Engineer: How does a binder grip a helical surface where exposed leucines lie among acids, amides and a serine? Covering the leucines means displacing water from their polar neighbours too. The target is a DUF4398 domain-containing protein from Pseudomonas, and the design is an 84-residue minibinder.

Target sequence: MPTKAPVKPLDQRALEAETRASLWLADGNQAREAGRTVKAERCFQKAQFWLDRANLLSDQAERPGPAQ

Starting binder: PSLSVSEEELDELERRLDRILASLALRNFRAMVSFILRRVRKGRTSPKKAIRWARRFGEMAIKEVPEGEREIREAVRAVEEVLQ

Folding the sequences together gives this model.
Amino acid sequence: MPTKAPVKPLDQRALEAETRASLWLADGNQAREAGRTVKAERCFQKAQFWLDRANLLSDQAERPGPAQ
Amino acid sequence: PSLSVSEEELDELERRLDRILASLALRNFRAMVSFILRRVRKGRTSPKKAIRWARRFGEMAIKEVPEGEREIREAVRAVEEVLQ
Repeated sequence: MPTKAPVKPLDQRALEAETRASLWLADGNQAREAGRTVKAERCFQKAQFWLDRANLLSDQAERPGPAQ
Repeated sequence: PSLSVSEEELDELERRLDRILASLALRNFRAMVSFILRRVRKGRTSPKKAIRWARRFGEMAIKEVPEGEREIREAVRAVEEVLQ
């Protein structure tokens, strides 16, 4: 039986993006405390990416489907 | 007058959060909230979304530091109070 991967709800995908952002924030904070400024900046840039993605997914969940 | 949160209100909130989340065990959560508030200051995140992120990061922090639940929930309430 062919398995079609289930399409996750947008709010679940937003939650996953938030979780990834929190992990990058924690890594960034740890690097900053260790004085590893370049690594900390990279971690915070990744956290920013995942928060921006979470915002996009949350907006799509409130307003499903772009106009064609 | 602003229809959103002023810089003075955000500065006061940051000082309250420093007191509420003073424990070393809560430093990661404190930093996460500070990151969220910086996005609000820069206009990258609405106050409504910032409240949602604070609640989410708070629930994750409670799972990681259960002994800090009271302080974490108090901090989330402070964010809600200021950003509402």

Analyst: All structures and binding outcomes here are computed, not measured. Initially, the binder's Met32, Phe35 and Phe57 cover the target patch around Ser22, Leu25 and Leu51, while its basic side chains pair with surrounding acids. Each step is compared with the template, the best design so far.

Engineer: What does Ala31Ile+Arg39Ile do in the binder's second helix?

Analyst: Predicted binding is reduced. Ala31 rests against the target's Asn29, while Arg39 hydrogen-bonds to Gln48 and forms a salt bridge with Asp52. The variant has no reliable placement. Crowding at 31 or lost polar bonds at 39 could be responsible.

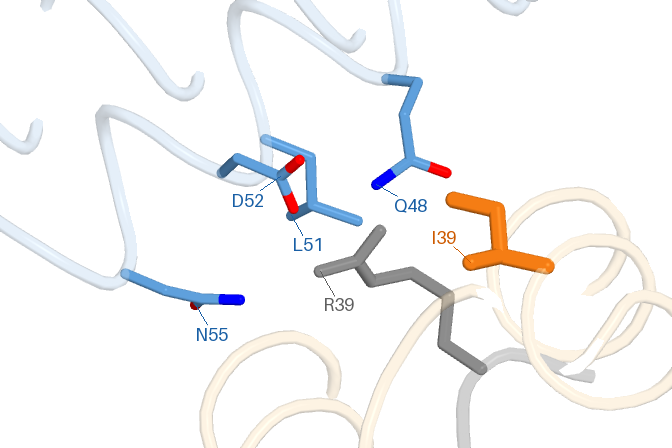
Arg39Ile beside target Gln48 and Asp52, with the old side chain gray, the new one orange and target residues blue. Here and below, any dashes link polar atoms that lie close in one sampled model; the text follows the consensus of the predictions, so the two can differ.

Engineer: And Phe35Tyr, on the same helix?

Analyst: It scores below the template. Phe35 lies against the target's Leu25, Gln48 and Leu51, and with tyrosine the binding geometry becomes uncertain. This largely hydrophobic patch may accommodate a hydroxyl poorly.

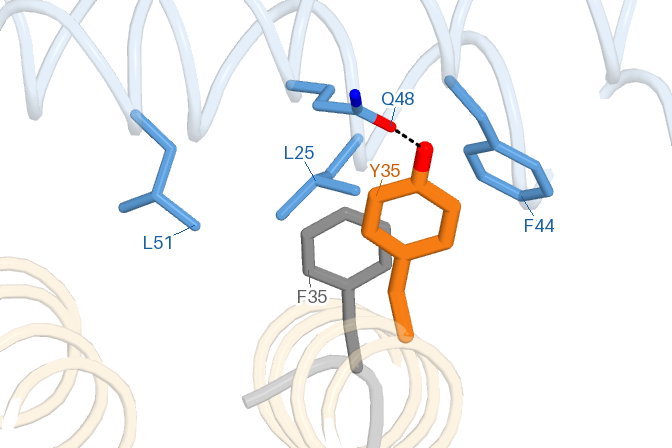
Phe35Tyr among target Leu25, Phe44, Gln48 and Leu51.

Engineer: What about Asn28Phe+Arg44Asn, in the second helix and the following loop?

Analyst: The predicted effect is negative. Asn28 only grazes the target's Asn29, and Arg44 hardly reaches Gln48 and Asp52. Such light contacts do not explain the loss, and the variant offers no dependable structure to inspect.

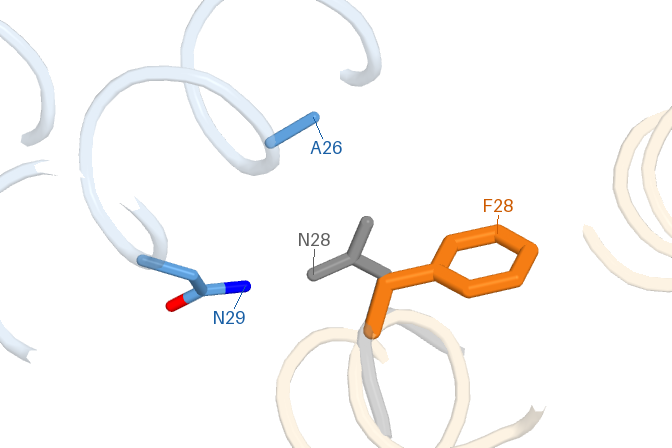
Asn28Phe, laid onto the template's pose, near target Ala26 and Asn29.

Engineer: How does Lys49Glu fare in the third helix?

Analyst: It is predicted to destabilize the complex. Lys49 touches the target's Asn55 and pairs with Asp59. The variant's placement is unresolved, but reversing the charge probably turns that attraction into repulsion.

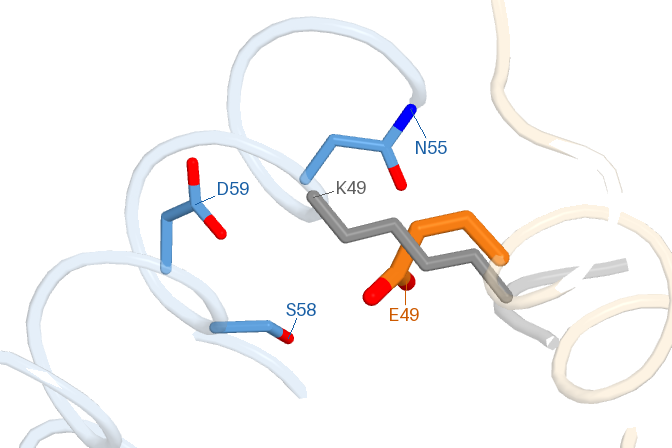
Lys49Glu with target Asn55, Ser58 and Asp59.

Engineer: What comes of Arg52Tyr+Met60Arg, also in that helix?

Analyst: Predicted binding is essentially unchanged, so the template stays. Tyr52 gives up a salt bridge to the target's Glu62 and merely brushes Glu18. Arg60 keeps methionine's contact with target Thr19 and adds a hydrogen bond there, while the binder's Arg39 loses its bond to Gln48. Gains and losses may cancel.

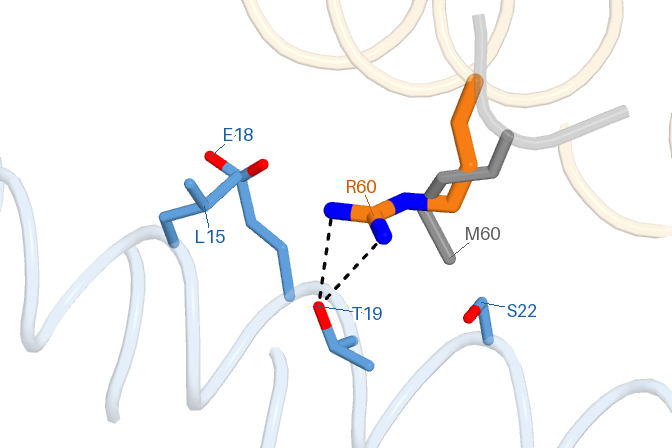
Met60Arg near target Glu18, Thr19 and Ser22.

Engineer: What does Asn28Ile do by itself?

Analyst: It scores below the template. The faint contact with the target's Asn29 gives way to a complex that cannot be modelled with confidence. Perhaps a small polar side chain suits this spot better than a branched hydrophobe, though the contacts alone do not establish that.

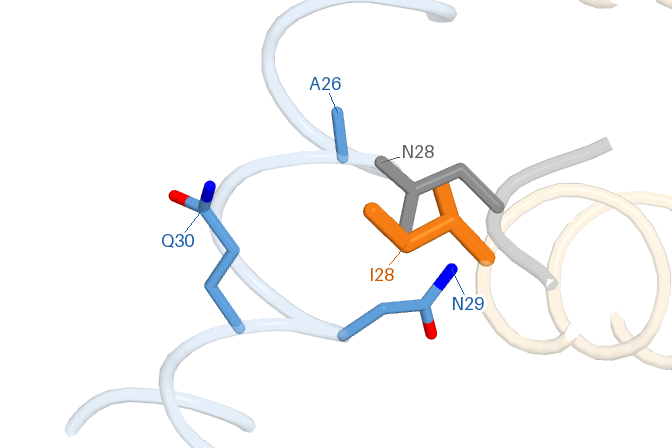
Asn28Ile beside target Ala26, Asn29 and Gln30.

Engineer: And the combination Asn28Ile+Phe35Gln?

Analyst: Predicted binding is reduced, with no clear docking arrangement. Glutamine removes the ring covering the target's Leu25 and Leu51, plausibly costing hydrophobic burial. However, Asn28Ile is unfavorable alone, so glutamine's share is unknown.

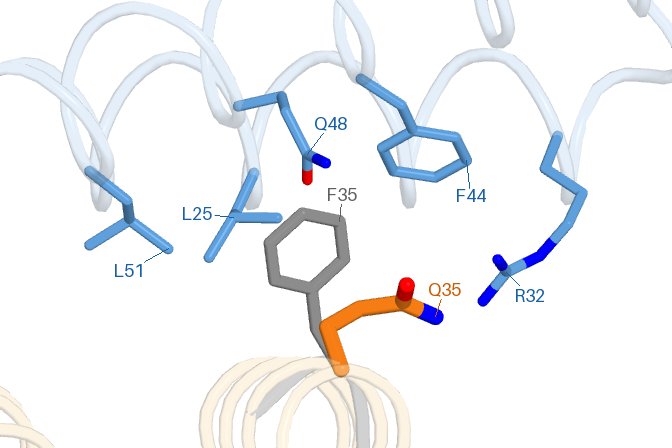
Phe35Gln, superimposed on the template's pose, among target Leu25, Phe44, Gln48 and Leu51.

Engineer: What happens with Met32Lys+Arg39His in the second helix?

Analyst: The predicted effect is positive, and this becomes the template. Met32 simply leans on the target's Ser22 and Leu25, whereas Lys32 hydrogen-bonds to Ser22 and lies along Leu25 and Ala26. Its hydrocarbon stem and amino tip seem suited to that mixed surface. His39 still touches target Gln48 but lacks arginine's hydrogen bond and Asp52 salt bridge, and the binder's Trp53 loses its bond to Asn55. This step cannot apportion credit between the substitutions.

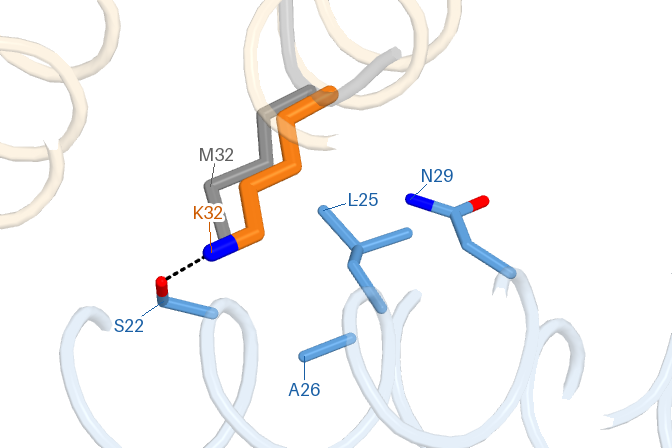
Met32Lys with target Ser22, Leu25, Ala26 and Asn29.

Engineer: How about Arg44Tyr in the loop?

Analyst: It scores far below the template. In this template, Arg44 contacts the target's Gln48, pairs with Asp52 and makes a backbone hydrogen bond to Asn55. Tyrosine leaves the binder without a trustworthy position. With arginine gone from 39, the binder may depend on Arg44 to complement Asp52.

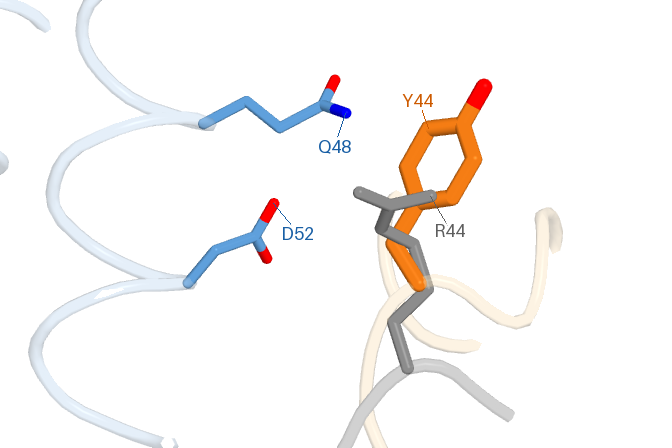
Arg44Tyr beside target Gln48 and Asp52.

Engineer: What is the outcome of Arg52Glu+Trp53Arg in the third helix?

Analyst: Predicted binding is greatly improved, and both substitutions carry forward. Trp53 hydrogen-bonds to the target's Glu18 and rests against it, Leu51 and Asn55. Arg53 still lies against Glu18 and Leu51, but forms a salt bridge with Glu18 and a hydrogen bond to Asn55. Glu52 has no lasting target contact, giving up arginine's bonds to Ser58 and Glu62. The binder's Phe57 also leaves Leu25, and its Met60 leaves Thr19. Arg53's new bonds offer a plausible explanation, although the gain belongs to the pair.

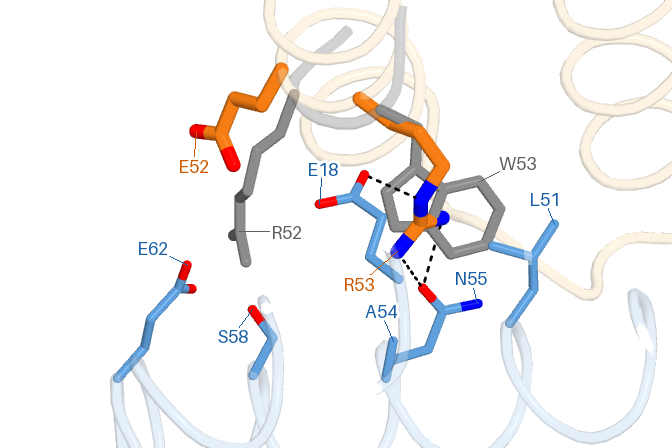
Arg52Glu+Trp53Arg with target Glu18, Leu51, Asn55, Ser58 and Glu62.

Engineer: And His39Gln, back in the second helix?

Analyst: It is predicted to stabilize the complex and joins the template. Histidine's packing against the target's Gln48 and Leu51 is replaced by a hydrogen bond to Gln48, while the binder's Phe35 loses contact with target Ala47. A flexible amide, able to donate and accept hydrogen bonds, may be the better partner for Gln48.

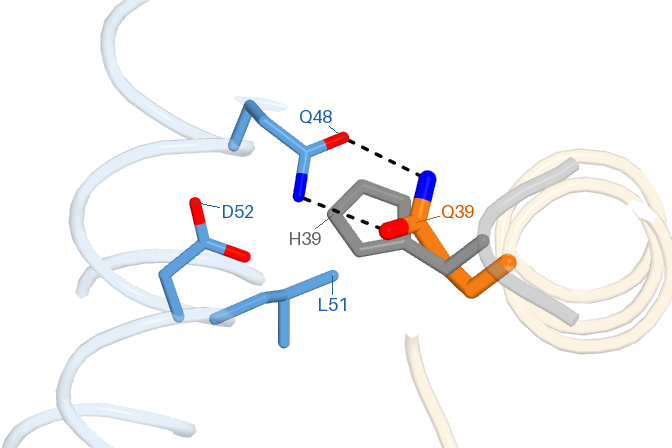
His39Gln near target Gln48, Leu51 and Asp52.

Engineer: Where does Asn28His+Gln39Ile land?

Analyst: It scores far below the template. Asn28 by now sits against the target's Ala26 and hydrogen-bonds to Asn29, while Gln39 bonds to Gln48. No convincing bound arrangement emerges for the variant. Isoleucine's side chain cannot hydrogen-bond, and histidine may not reproduce asparagine's geometry, so either could contribute.

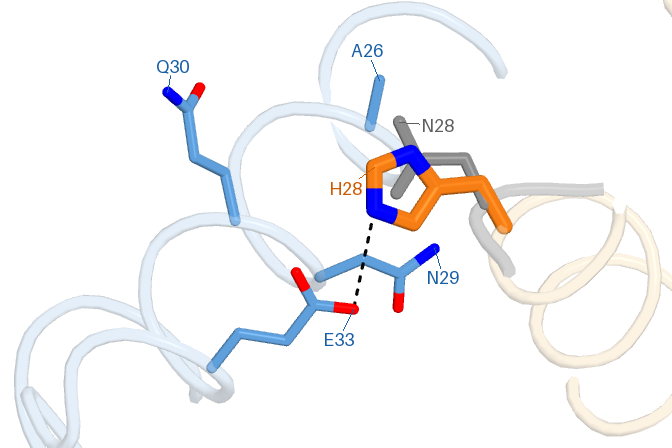
Asn28His with target Ala26, Asn29, Gln30 and Glu33.

Engineer: What does Lys32Leu do?

Analyst: Predicted binding is sharply reduced. Leucine touches the target's Ser22 and Leu25, as methionine does at the start, but loses the Ser22 hydrogen bond and the Ala26 contact. The binder's Ala31 and Arg56 also lose their packing against Asn29 and Glu18, respectively. This isolates position 32 and suggests that hydrophobic contact alone cannot replace lysine's polar tip.

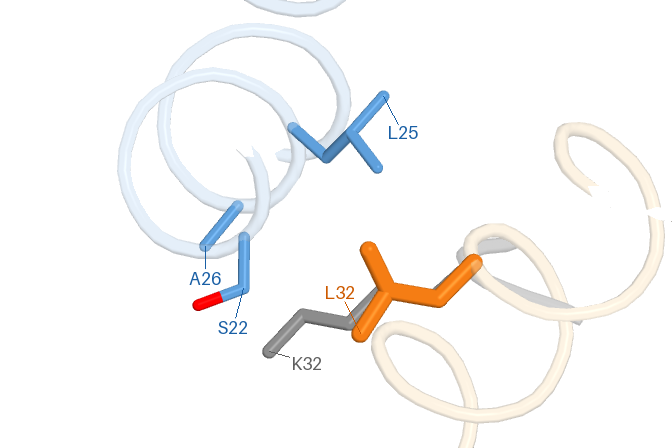
Lys32Leu beside target Ser22, Leu25 and Ala26.

Engineer: And Arg53Leu in the third helix?

Analyst: The predicted effect is negative. Leucine preserves the packing against the target's Glu18 and Leu51, but neither the Glu18 salt bridge nor the Asn55 hydrogen bond. Bonds from the binder's Thr45 to Asn55 and from its Lys49 to Asp59 also disappear. Arginine's charged end may help seat this whole region.

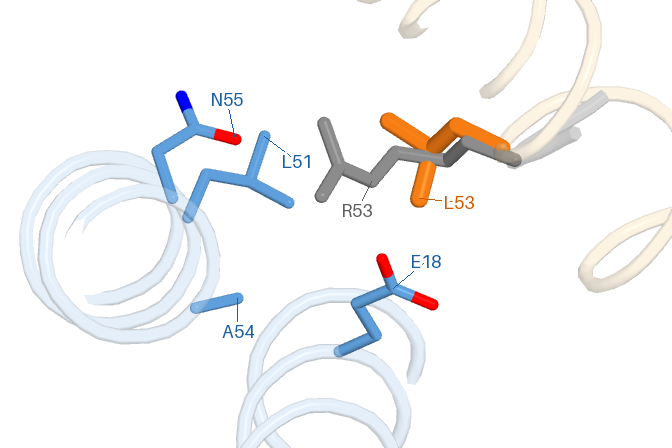
Arg53Leu among target Glu18, Leu51, Ala54 and Asn55.

Engineer: What about Lys32Arg+Arg56His, spanning the second and third helices?

Analyst: The pair is predicted to destabilize the complex substantially. Arg32 still touches the target's Leu25, but bonds to the backbone of Ser22 and leaves Ala26. His56 stays against target Leu15 and Glu18, with a hydrogen bond replacing the Glu18 salt bridge. The binder's Arg27 loses packing against Glu33, and its Thr45 loses the Asn55 bond. A bulkier tip at 32, less charge at 56, or both could account for this.

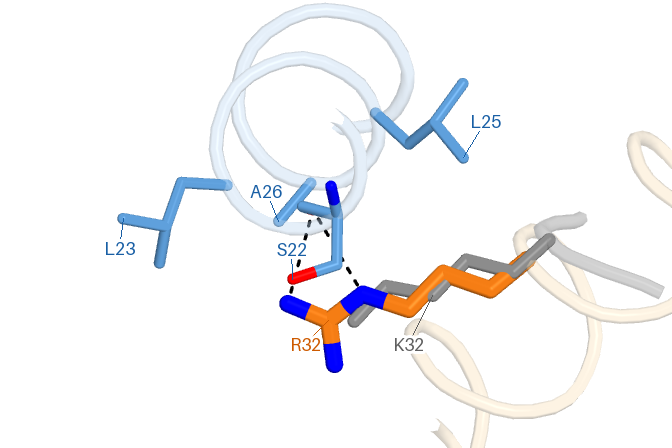
Lys32Arg near target Ser22, Leu25 and Ala26.

Engineer: How does Asn28His+Arg53Ser compare?

Analyst: The predicted effect is strongly negative, and the binding mode is uncertain. Serine is probably too short to span the target's Glu18, Leu51 and Asn55 as arginine does, while histidine may disturb the bond to Asn29. Neither substitution is tested alone.

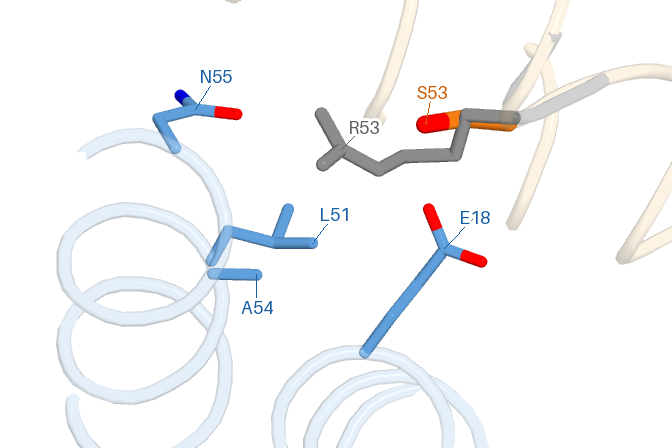
Arg53Ser, overlaid on the template's pose, with target Glu18, Leu51 and Asn55.

Engineer: Which design is best overall?

Analyst: The one carrying Met32Lys+Arg39Gln+Arg52Glu+Trp53Arg. It scores far above the start and has a confidently predicted interface.

Final binder: PSLSVSEEELDELERRLDRILASLALRNFRAKVSFILRQVRKGRTSPKKAIERARRFGEMAIKEVPEGEREIREAVRAVEEVLQ

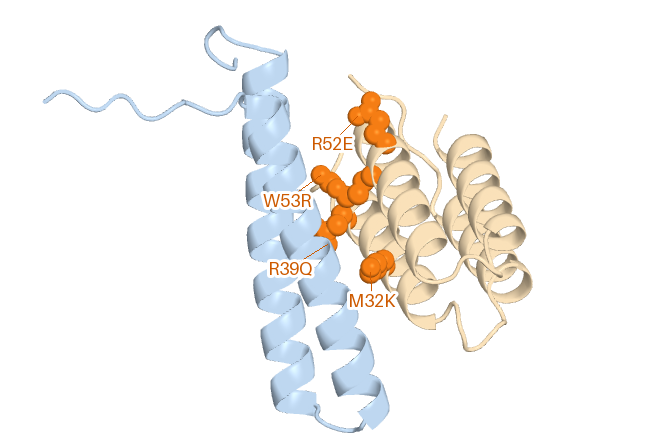
The whole final complex, with the target pale blue, the binder pale orange and side chains that differ from the start as orange spheres.

Engineer: So what does this target want from a binder?

Analyst: The predictions favor a hydrophobic centre surrounded by well-matched polar groups. On the binder's second helix, Phe35 covers the target's Leu25, Phe44 and Leu51. Lys32 combines packing with a hydrogen bond to target Ser22, and the amides of Asn28 and Gln39 meet target Asn29 and Gln48.

They also favor long, positive side chains facing the target's acids: Arg27 at Glu33, Arg44 at Asp52, Lys49 at Asp59, and Arg53 and Arg56 at Glu18. Single substitutions support this at 44, 49 and 53, whereas the salt bridge from binder position 52 appears dispensable.

The binder changes they disfavor are tyrosine at 35 or 44, an acid at 49, and purely hydrophobic replacements at 28, 32 and 53, and possibly 39. Where the target's leucines adjoin polar residues, the predicted preference is for a side chain whose stem packs against the leucine while its tip bonds to the neighbour.